Target, a YlbG family protein from the Terrabacteria group: MEIARKLLIVYYNNPNCLKKVASFGNLIYHSTKLRYAYIYVDEKNHKQIMESIKKINGVIKVEVSLNDLSDLRFNI

Starting antibody Fv, each chain numbered sequentially: VH: QVQLVQSGAEVKKPGASVKVSCKASGYNFDDGRINWVRQATGQGLEWMGGMYVWVEQKGYAQKFQGRVTMTTNTAISTAYMELSSLRSEDTAVYYCVRQQLIEDGGSFDLVLNPWGQGTLVTVSS VL: QSVLTQPPSASGTPGQRVTISCSGSSSNIGRNAVSWYQQLPGTAPKLLIYSNDKRPSGVPDRFSGSKSGTSASLAIGGLQSEDEADYYCAAIDLSEGPEFVFGGGTRLTVL

Co-folded model of the target and the binder:
């Protein structure tokens, strides 16, 4: 299938949340010192997934990574 | 400074299993992902699978589903790859390799660095 | 069957410039950065280029990389006999999950 993944940045204050976060996709990195993680999720449902991740205890905010977002829409 | 040191060469018979170890040093083993890549003699690189250590999230290439198991012992910073039901076409050098994140000015990249020295597994009757 | 397509061989004489191509798709090179690996005979691959065009410390500046669309290129200027090696491109592919895919490798011969 064509490209069906979104890369999210998850900011957290407690790394114990990361198992729950990882259940939504493929966790590829986390920074213990800077308290963020990168996760690939299914593009089809990524907004719904973002809302679900935001509700996990220990998660501060969730963003779509710029590596996935802006190149396709706003290059000019 | 970052090193991956693998277990020594193995000779196996068809139908047996092999377990290759990969001891990491020079970084926080829990923060990353270890991949396993093999290379048959005179052939290219073949990704087998990887494991994100902290959450124990694993991904295996479909070709190896059911035959490969990837595990870690975080107390000794060691990753393991076990391949079962060996065949002669499994003769290859098996590499462990760290998946490294590089962040640079609002973007990131994932690379394979460093590689272990490789473990030759020979499967012969 | 490699996911990324490279020529199987390349050659040059000392001092020449050689390029090695790597062709992919929108699910890999089109969305994600390319890295290149040098494998000297009898050794493990070593990271040569990352983020399309950047060199790790210790890699000479005669090695350079570029990316355009779904294709990438490695250039080796001032070719030396020690550059004789296999060269692999790689990128994250998103079609089956965020996993690395490789080119088939290019064997560079220095004549």
């Amino acid at each position: 299938m064509e490209i069906a993944r979104k890369l999210l940045i998850v900011y957290y204050n407690n790394p114990n949340c990361l198992k729950k976060v990882a259940s939504f996709g493929n966790l590829i990195y986390h920074s213990t010192k800077l308290r963020y993680a990168y996760i690939y999720v299914d593009e089809k449902n990524h907004k719904q997934i973002m809302e679900s991740i935001k509700k996990i205890n220990g998660v501060i905010k969730v963003e779509v990574s710029l590596n996935d977002l802006s190149d396709l829409r706003f290059n000019i | 400074q970052v090193q991956l040191v693998q277990s020594g060469a193995e000779v196996k018979k068809p139908g047996a299993s092999v377990k290759v170890s990969c001891k990491a040093s020079g970084y926080n083993f829990d923060d990353g992902r270890i991949n396993w890549v093999r290379q048959a003699t005179g052939q290219g690189l073949e990704w087998m699978g990887g494991m994100y250590v902290w959450v124990e999230q694993k991904g295996y290439a479909q070709k190896f589903q059911g035959r490969v198991t990837m595990t870690t012992n975080t107390a000794i910073s060691t990753a393991y790859m076990e391949l079962s039901s060996l065949r002669s076409e499994d003769t290859a050098v098996y590499y462990c390799v760290r998946q490294q994140l590089i962040e640079d000015g609002g973007s990131f990249d994932l690379v394979l660095n460093p590689w272990g020295q490789g473990t030759l597994v020979t499967v012969s009757s | 069957q490699s996911v990324l397509t490279q020529p199987p061989s390349a050659s040059g004489t000392p001092g020449q410039r050689v390029t090695i191509s790597c062709s992919g798709s929108s699910s890999n090179i089109g969305r994600n950065a390319v890295s290149w690996y040098q494998q000297l005979p009898g050794t493990a691959p070593k990271l040569l280029i990352y983020s399309n065009d950047k060199r790790p410390s210790g890699v000479p500046d005669r090695f350079s990389g570029s990316k355009s669309g779904t294709s990438a290129s490695l250039a080796i200027g001032g070719l030396q006999s020690e550059d004789e090696a296999d060269y692999y491109c790689a990128a994250i592919d998103l079609s089956e999950g965020p996993e690395f895919v490789f080119g088939g490798g290019t064997r560079l011969t220095v004549l």

All structures and substitution effects below were predicted by computation, not measured.

Trial 1 changed heavy-chain Tyr52 to Phe, Trp54 to Leu and Phe108 to Gln. Tyr52 had rested on target Leu27 and Ile28, Trp54 on target Pro15, Leu18 and His30, and Phe108 on target Leu7, Ile28, Tyr38 and Asn67. Predicted affinity rose, and this design became the baseline for further substitutions. Phe52 additionally reached target Tyr29 and His30, Leu54 kept only His30, and Gln108 hydrogen-bonded to target Tyr38 and touched Leu72. Broader coverage of the target's Leu27–His30 strand may have helped, but no substitution could be credited alone.

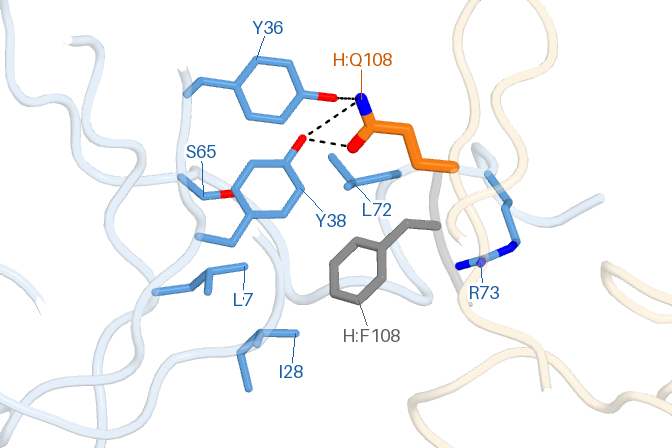
Heavy-chain Phe108 (gray) to Gln (orange), with target residues in blue, including Ile28, Tyr38 and Leu72. Throughout, dashed lines are the polar contacts of just the one model drawn; only those that persist from model to model count as bonds in the text.

Trial 2 paired heavy-chain Gly106 to Phe with light-chain Ile92 to Gly. The glycine had grazed target Leu72 and Phe74, and the isoleucine target Leu69. The pair underperformed in silico and was dropped. Neither new residue held a contact, the binder shifted, and light-chain Arg31 lost its salt bridge to target Asp68. Exchanging glycines and bulky residues may have reshaped the loops.

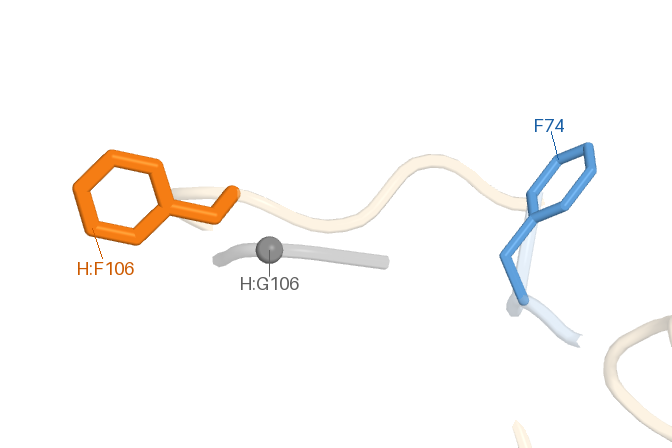
Heavy-chain Gly106 to Phe, with target Phe74.

In trial 3, heavy-chain Leu54, which lay against target His30, was changed to Asn. Predicted affinity fell sharply, so Leu stayed. No reliable binding arrangement emerged, leaving only the inference that this CDR-H2 position preferred a hydrophobic side chain to a small amide.

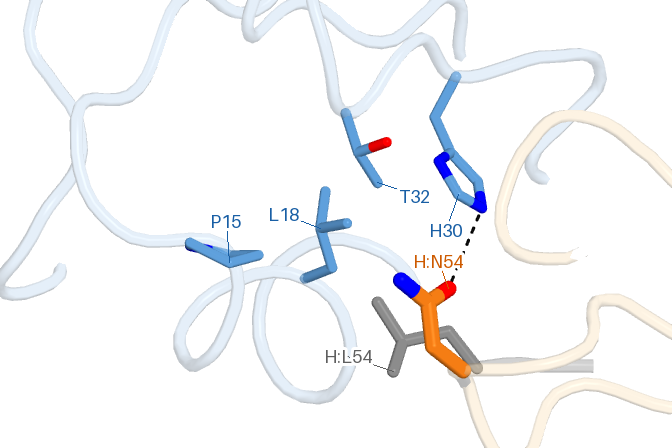
Heavy-chain Leu54 to Asn, with target Pro15, Leu18, His30 and Thr32.

Trial 4 combined heavy-chain Asp31 to Asn and Glu103 to Leu with light-chain Arg31 to Leu. These residues had formed, respectively, a hydrogen bond to the target's Thr32 backbone, another to its Tyr36 and a salt bridge to its Asp68. The set was computed to be highly unfavorable and was discarded. The binder could not be placed with confidence. Removing charged partners was a plausible cause, though their separate contributions were unresolved.

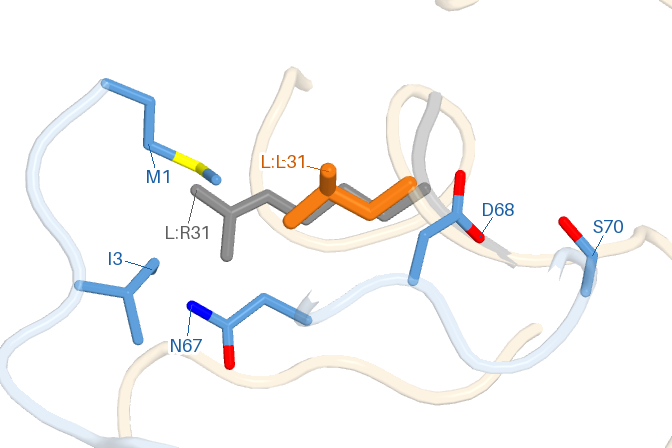
Light-chain Arg31 to Leu, with target Ile3, Asn67, Asp68 and Ser70.

Trial 5 changed heavy-chain Gln99, hydrogen-bonded to the backbone of target Ile28, to Leu. The variant was predicted to bind worse, and Gln remained. Leucine only brushed Ile28, and heavy-chain Gly32 lost its backbone hydrogen bond to target His30. The strand's backbone probably needed a polar partner, which leucine's side chain could not supply.

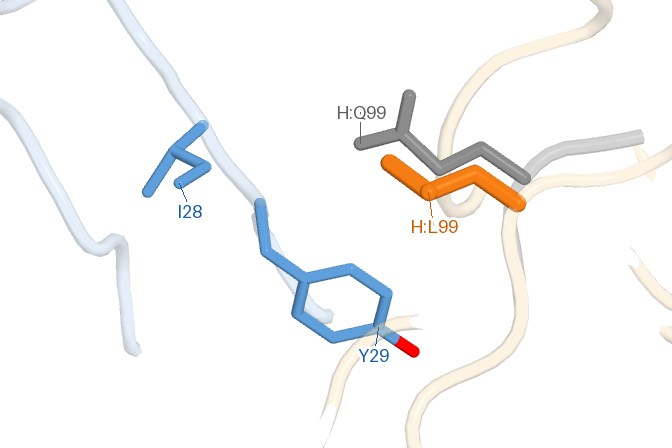
Heavy-chain Gln99 to Leu, with target Ile28 and Tyr29.

Trial 6 took heavy-chain Gln57 to Tyr. The glutamine had hydrogen-bonded to the target backbone at Ala22, Gly25 and Leu27. Predicted affinity was essentially unchanged, and the baseline stood. Tyrosine leaned on Ala22 and Leu27, so added packing may have offset the lost bonds.

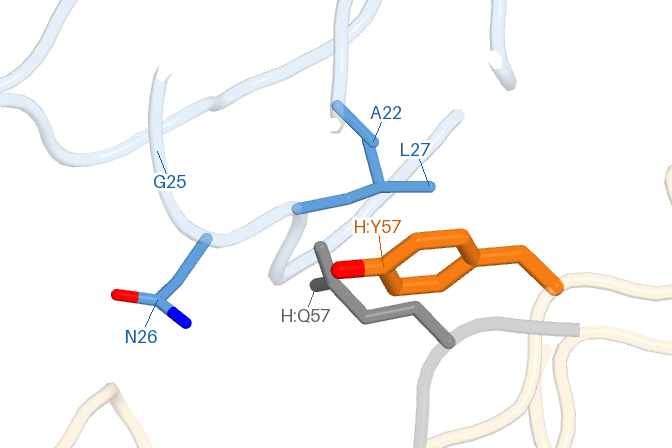
Heavy-chain Gln57 to Tyr, with target Ala22, Gly25, Asn26 and Leu27.

In trial 7, light-chain Asn32 in CDR-L1, in marginal contact with target Leu69, was changed to Thr. This outperformed the baseline in silico and replaced it. Threonine settled against Leu69, while heavy-chain Leu110 let go of that residue. Its methyl group likely suited the helical leucine better than an amide had.

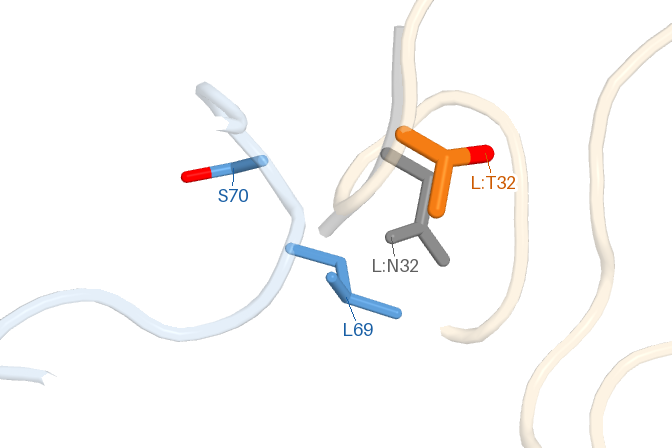
Light-chain Asn32 to Thr, with target Leu69 and Ser70.

Trial 8 changed heavy-chain Asn28, a CDR-H1 residue without a persistent target contact, to Thr. Predicted affinity fell steeply, and Asn was retained. Threonine made no lasting contact either, so the contacts did not explain the loss.

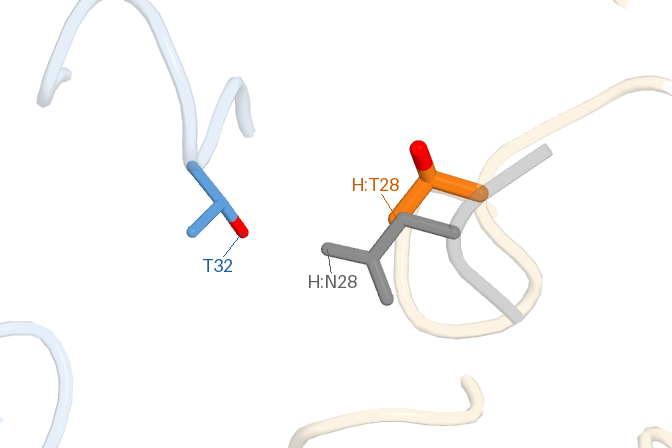
Heavy-chain Asn28 to Thr, with target Thr32.

Trial 9 changed heavy-chain Leu54 to Ile and Leu101 to Asn. The leucines had touched target His30 and Tyr29, respectively. The combination was computed to be unfavorable and was not kept. Ile54 added target Leu18 and Asn101 hydrogen-bonded to Tyr29, but light-chain Thr32 lost target Leu69. The new contacts may not have repaid that loss or the cost of burying an amide.

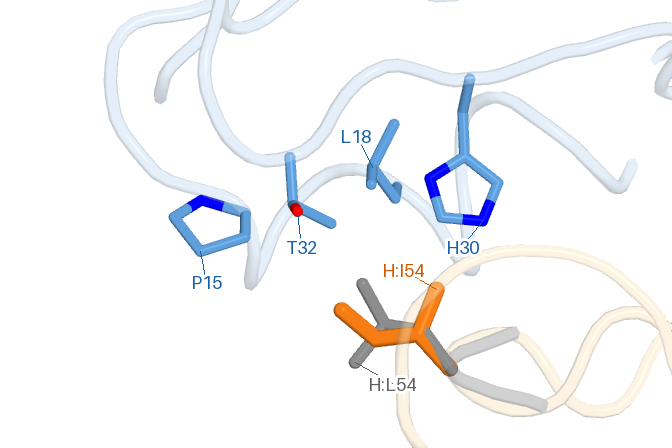
Heavy-chain Leu54 to Ile, with target Pro15, Leu18, His30 and Thr32.

Trial 10 joined heavy-chain Gln108 to Val with light-chain Pro98 to Tyr. In the baseline, the glutamine lay against target Leu72 and Phe74, and the proline against target Asn26 and Ile28. The design was predicted to bind much worse and was set aside. Val108 met target Asn67 instead, while Tyr98 added target Arg5 and Tyr40, and light-chain Leu94 lost Tyr40. Valine may have been too short, or tyrosine may have crowded its neighbor.

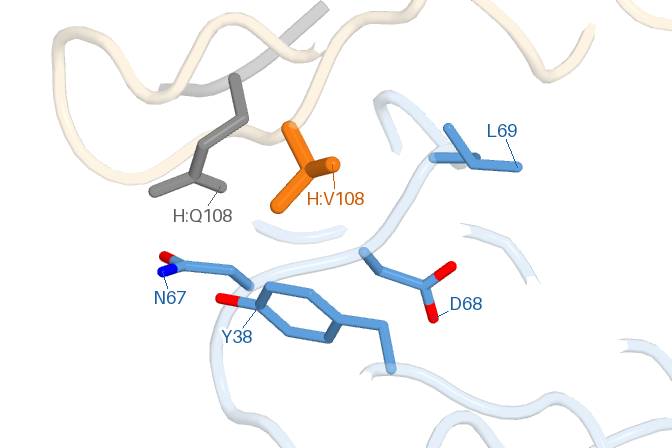
Heavy-chain Gln108 to Val, with the old binder overlaid on the new pose beside target Tyr38, Asn67, Asp68 and Leu69.

Trial 11 changed heavy-chain Phe52 to Pro and Leu110 to Phe, plus light-chain Leu94 to Phe. The original residues had contacted target Leu27 through His30, Tyr29, and Tyr40, respectively. The trio underperformed badly in silico, leaving the baseline intact. The binder moved, and Pro52 held only target Leu27. Both new phenylalanines gained contacts, but salt bridges to target Lys19 and Asp68 disappeared. Lost strand coverage or added bulk could have been responsible.

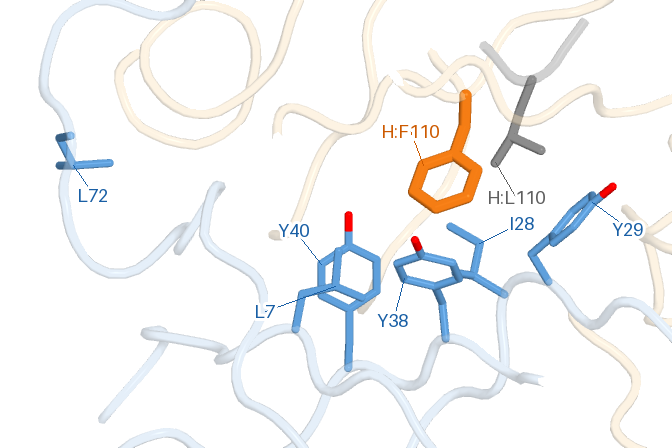
Heavy-chain Leu110 to Phe, with target Ile28, Tyr29, Tyr38 and their neighbors.

Trial 12 changed only heavy-chain Phe52, which spanned target Leu27 through His30, to Ile. A large fall in predicted affinity followed, and Phe stayed. Isoleucine retained target Leu27 and Ile28 but missed Tyr29 and His30, and heavy-chain Glu56 lost its salt bridge to target Lys19. Hydrophobicity alone apparently could not replace the ring's reach.

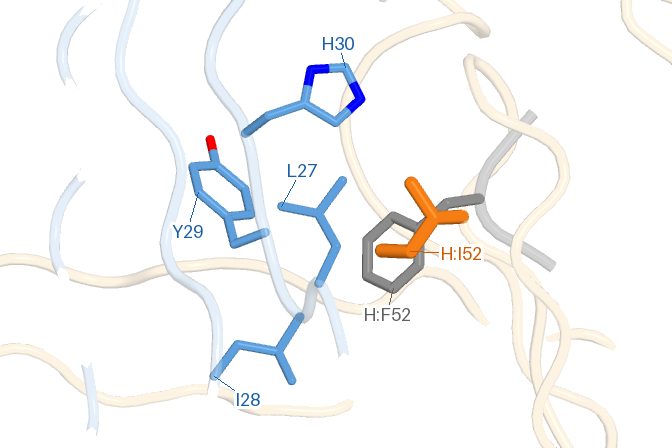
Heavy-chain Phe52 to Ile, with target Leu27 through His30.

Trial 13 changed heavy-chain Phe52 to Asp and light-chain Thr32 back to Asn. These had covered the same target strand and target Leu69, respectively. Binding was predicted to be worse, and neither was adopted. Asp52 traded packing for a hydrogen bond to target His30, while Asn32 left Leu69. Both packing losses probably mattered, although keeping hold of His30 may explain why the fall was milder than with Ile52.

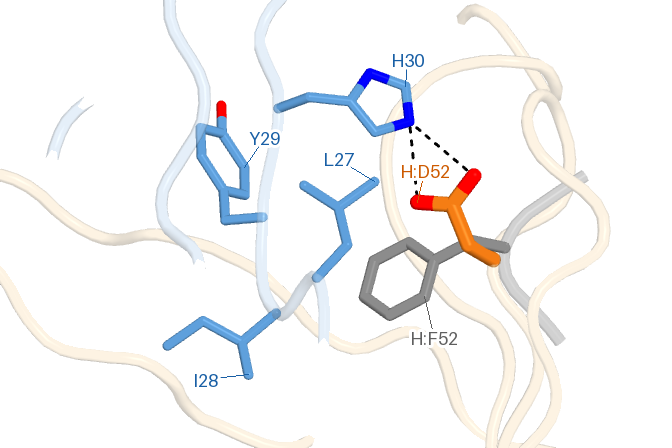
Heavy-chain Phe52 to Asp, with target Leu27 through His30.

In trial 14, heavy-chain Leu101 in CDR-H3, resting on target Tyr29, was changed to Asp. The substitution was computed to be strongly unfavorable and was rejected. Aspartate still touched Tyr29, but heavy-chain Gln108 lost target Phe74 and light-chain Thr32 lost target Leu69. Stripping water from a carboxylate beside an aromatic ring was probably costly.

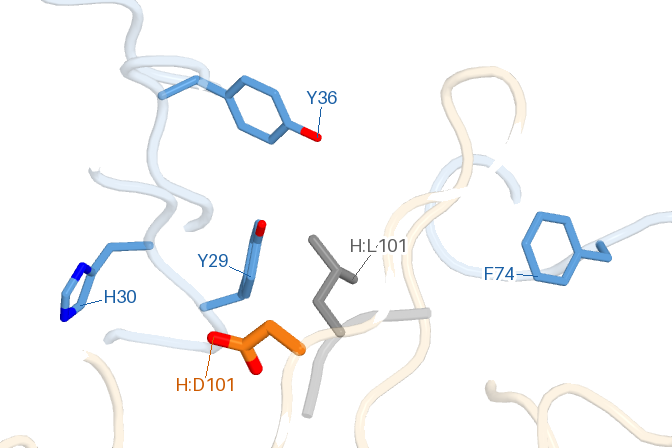
Heavy-chain Leu101 to Asp, with target Tyr29, His30, Tyr36 and Phe74.

Trial 15 changed light-chain Thr32 to Ser and Leu94 to Tyr, at positions touching target Leu69 and Tyr40, respectively. Predicted affinity fell far below the baseline, which was retained. Tyr94 still met Tyr40, whereas Ser32 merely skimmed target Ser70. Losing threonine's methyl group fitted the lesson of trial 7, but the larger tyrosine might also have contributed.

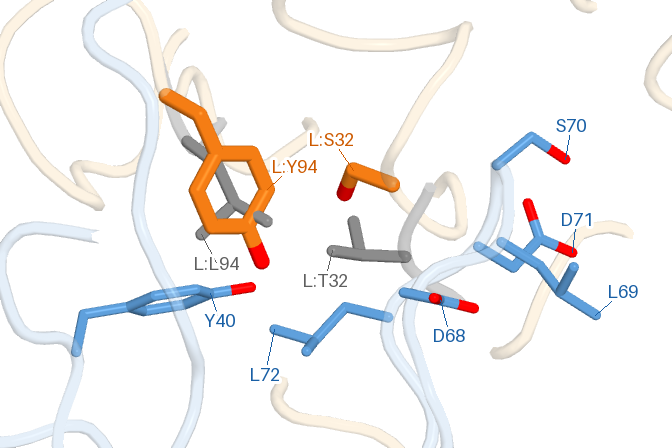
Light-chain Leu94 to Tyr and Thr32 to Ser, with target Tyr40 and Asp68 through Leu72.

Trial 16 changed light-chain Ser95 to Gly and Phe100 to Trp, both in CDR-L3. The serine had grazed target Glu2, and the phenylalanine had no stable target contact. The pair was predicted to bind better and became the baseline. Direct contacts at both positions stayed as they were, but light-chain Glu96 gained a backbone hydrogen bond to target Arg5, while light-chain Arg31 lost its salt bridge to target Asp68. Either substitution may have acted indirectly by adjusting the loop.

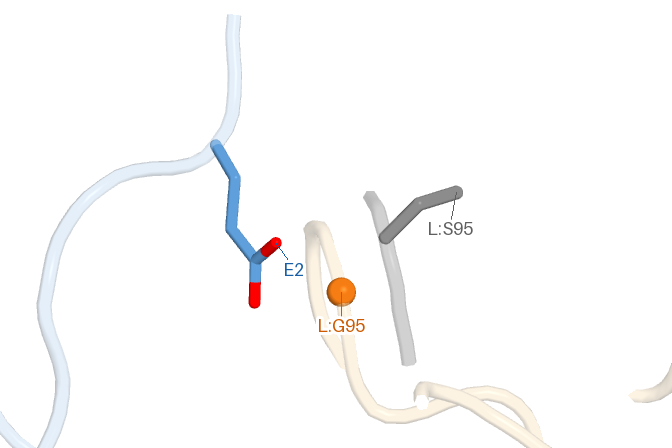
Light-chain Ser95 to Gly, with target Glu2.

The best design carried heavy-chain Phe52, Leu54 and Gln108 with light-chain Thr32, Gly95 and Trp100. It was predicted to bind far better than the starting antibody, with moderate confidence in its modelled interface.

Final sequence: VH: QVQLVQSGAEVKKPGASVKVSCKASGYNFDDGRINWVRQATGQGLEWMGGMFVLVEQKGYAQKFQGRVTMTTNTAISTAYMELSSLRSEDTAVYYCVRQQLIEDGGSQDLVLNPWGQGTLVTVSS VL: QSVLTQPPSASGTPGQRVTISCSGSSSNIGRTAVSWYQQLPGTAPKLLIYSNDKRPSGVPDRFSGSKSGTSASLAIGGLQSEDEADYYCAAIDLGEGPEWVFGGGTRLTVL

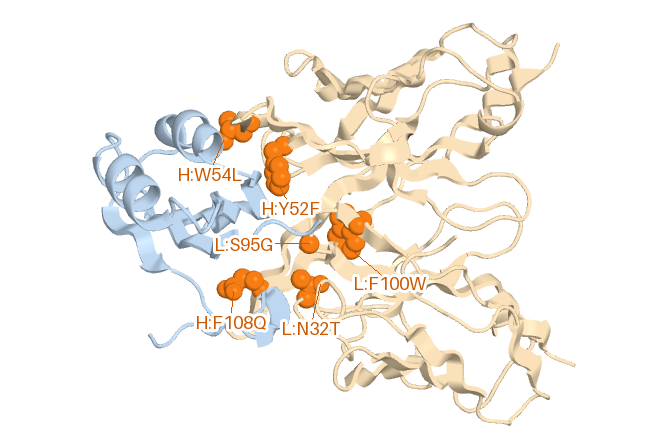
The final complex, with the target pale blue, the binder pale orange and side chains that differ from the start as orange spheres.

Overall, the predictions favored a binder that gripped the target's Leu27–His30 strand through both packing and backbone hydrogen bonds. On the heavy chain, that meant an aromatic ring at 52, leucines at 54 and 101, and a polar Gln99 facing the backbone, while 57 accepted Gln or Tyr. On the light chain, they favored Thr32 against target Leu69. Support for heavy-chain Gln108, light-chain Gly95 and Trp100, and the charged set of heavy-chain Asp31 and Glu103 with light-chain Arg31 came only from combined substitutions. The predictions argued against removing the ring at heavy-chain 52, putting small polar or charged residues at 54 or 101, making 99 nonpolar, or changing Asn28 to Thr despite its lack of contacts.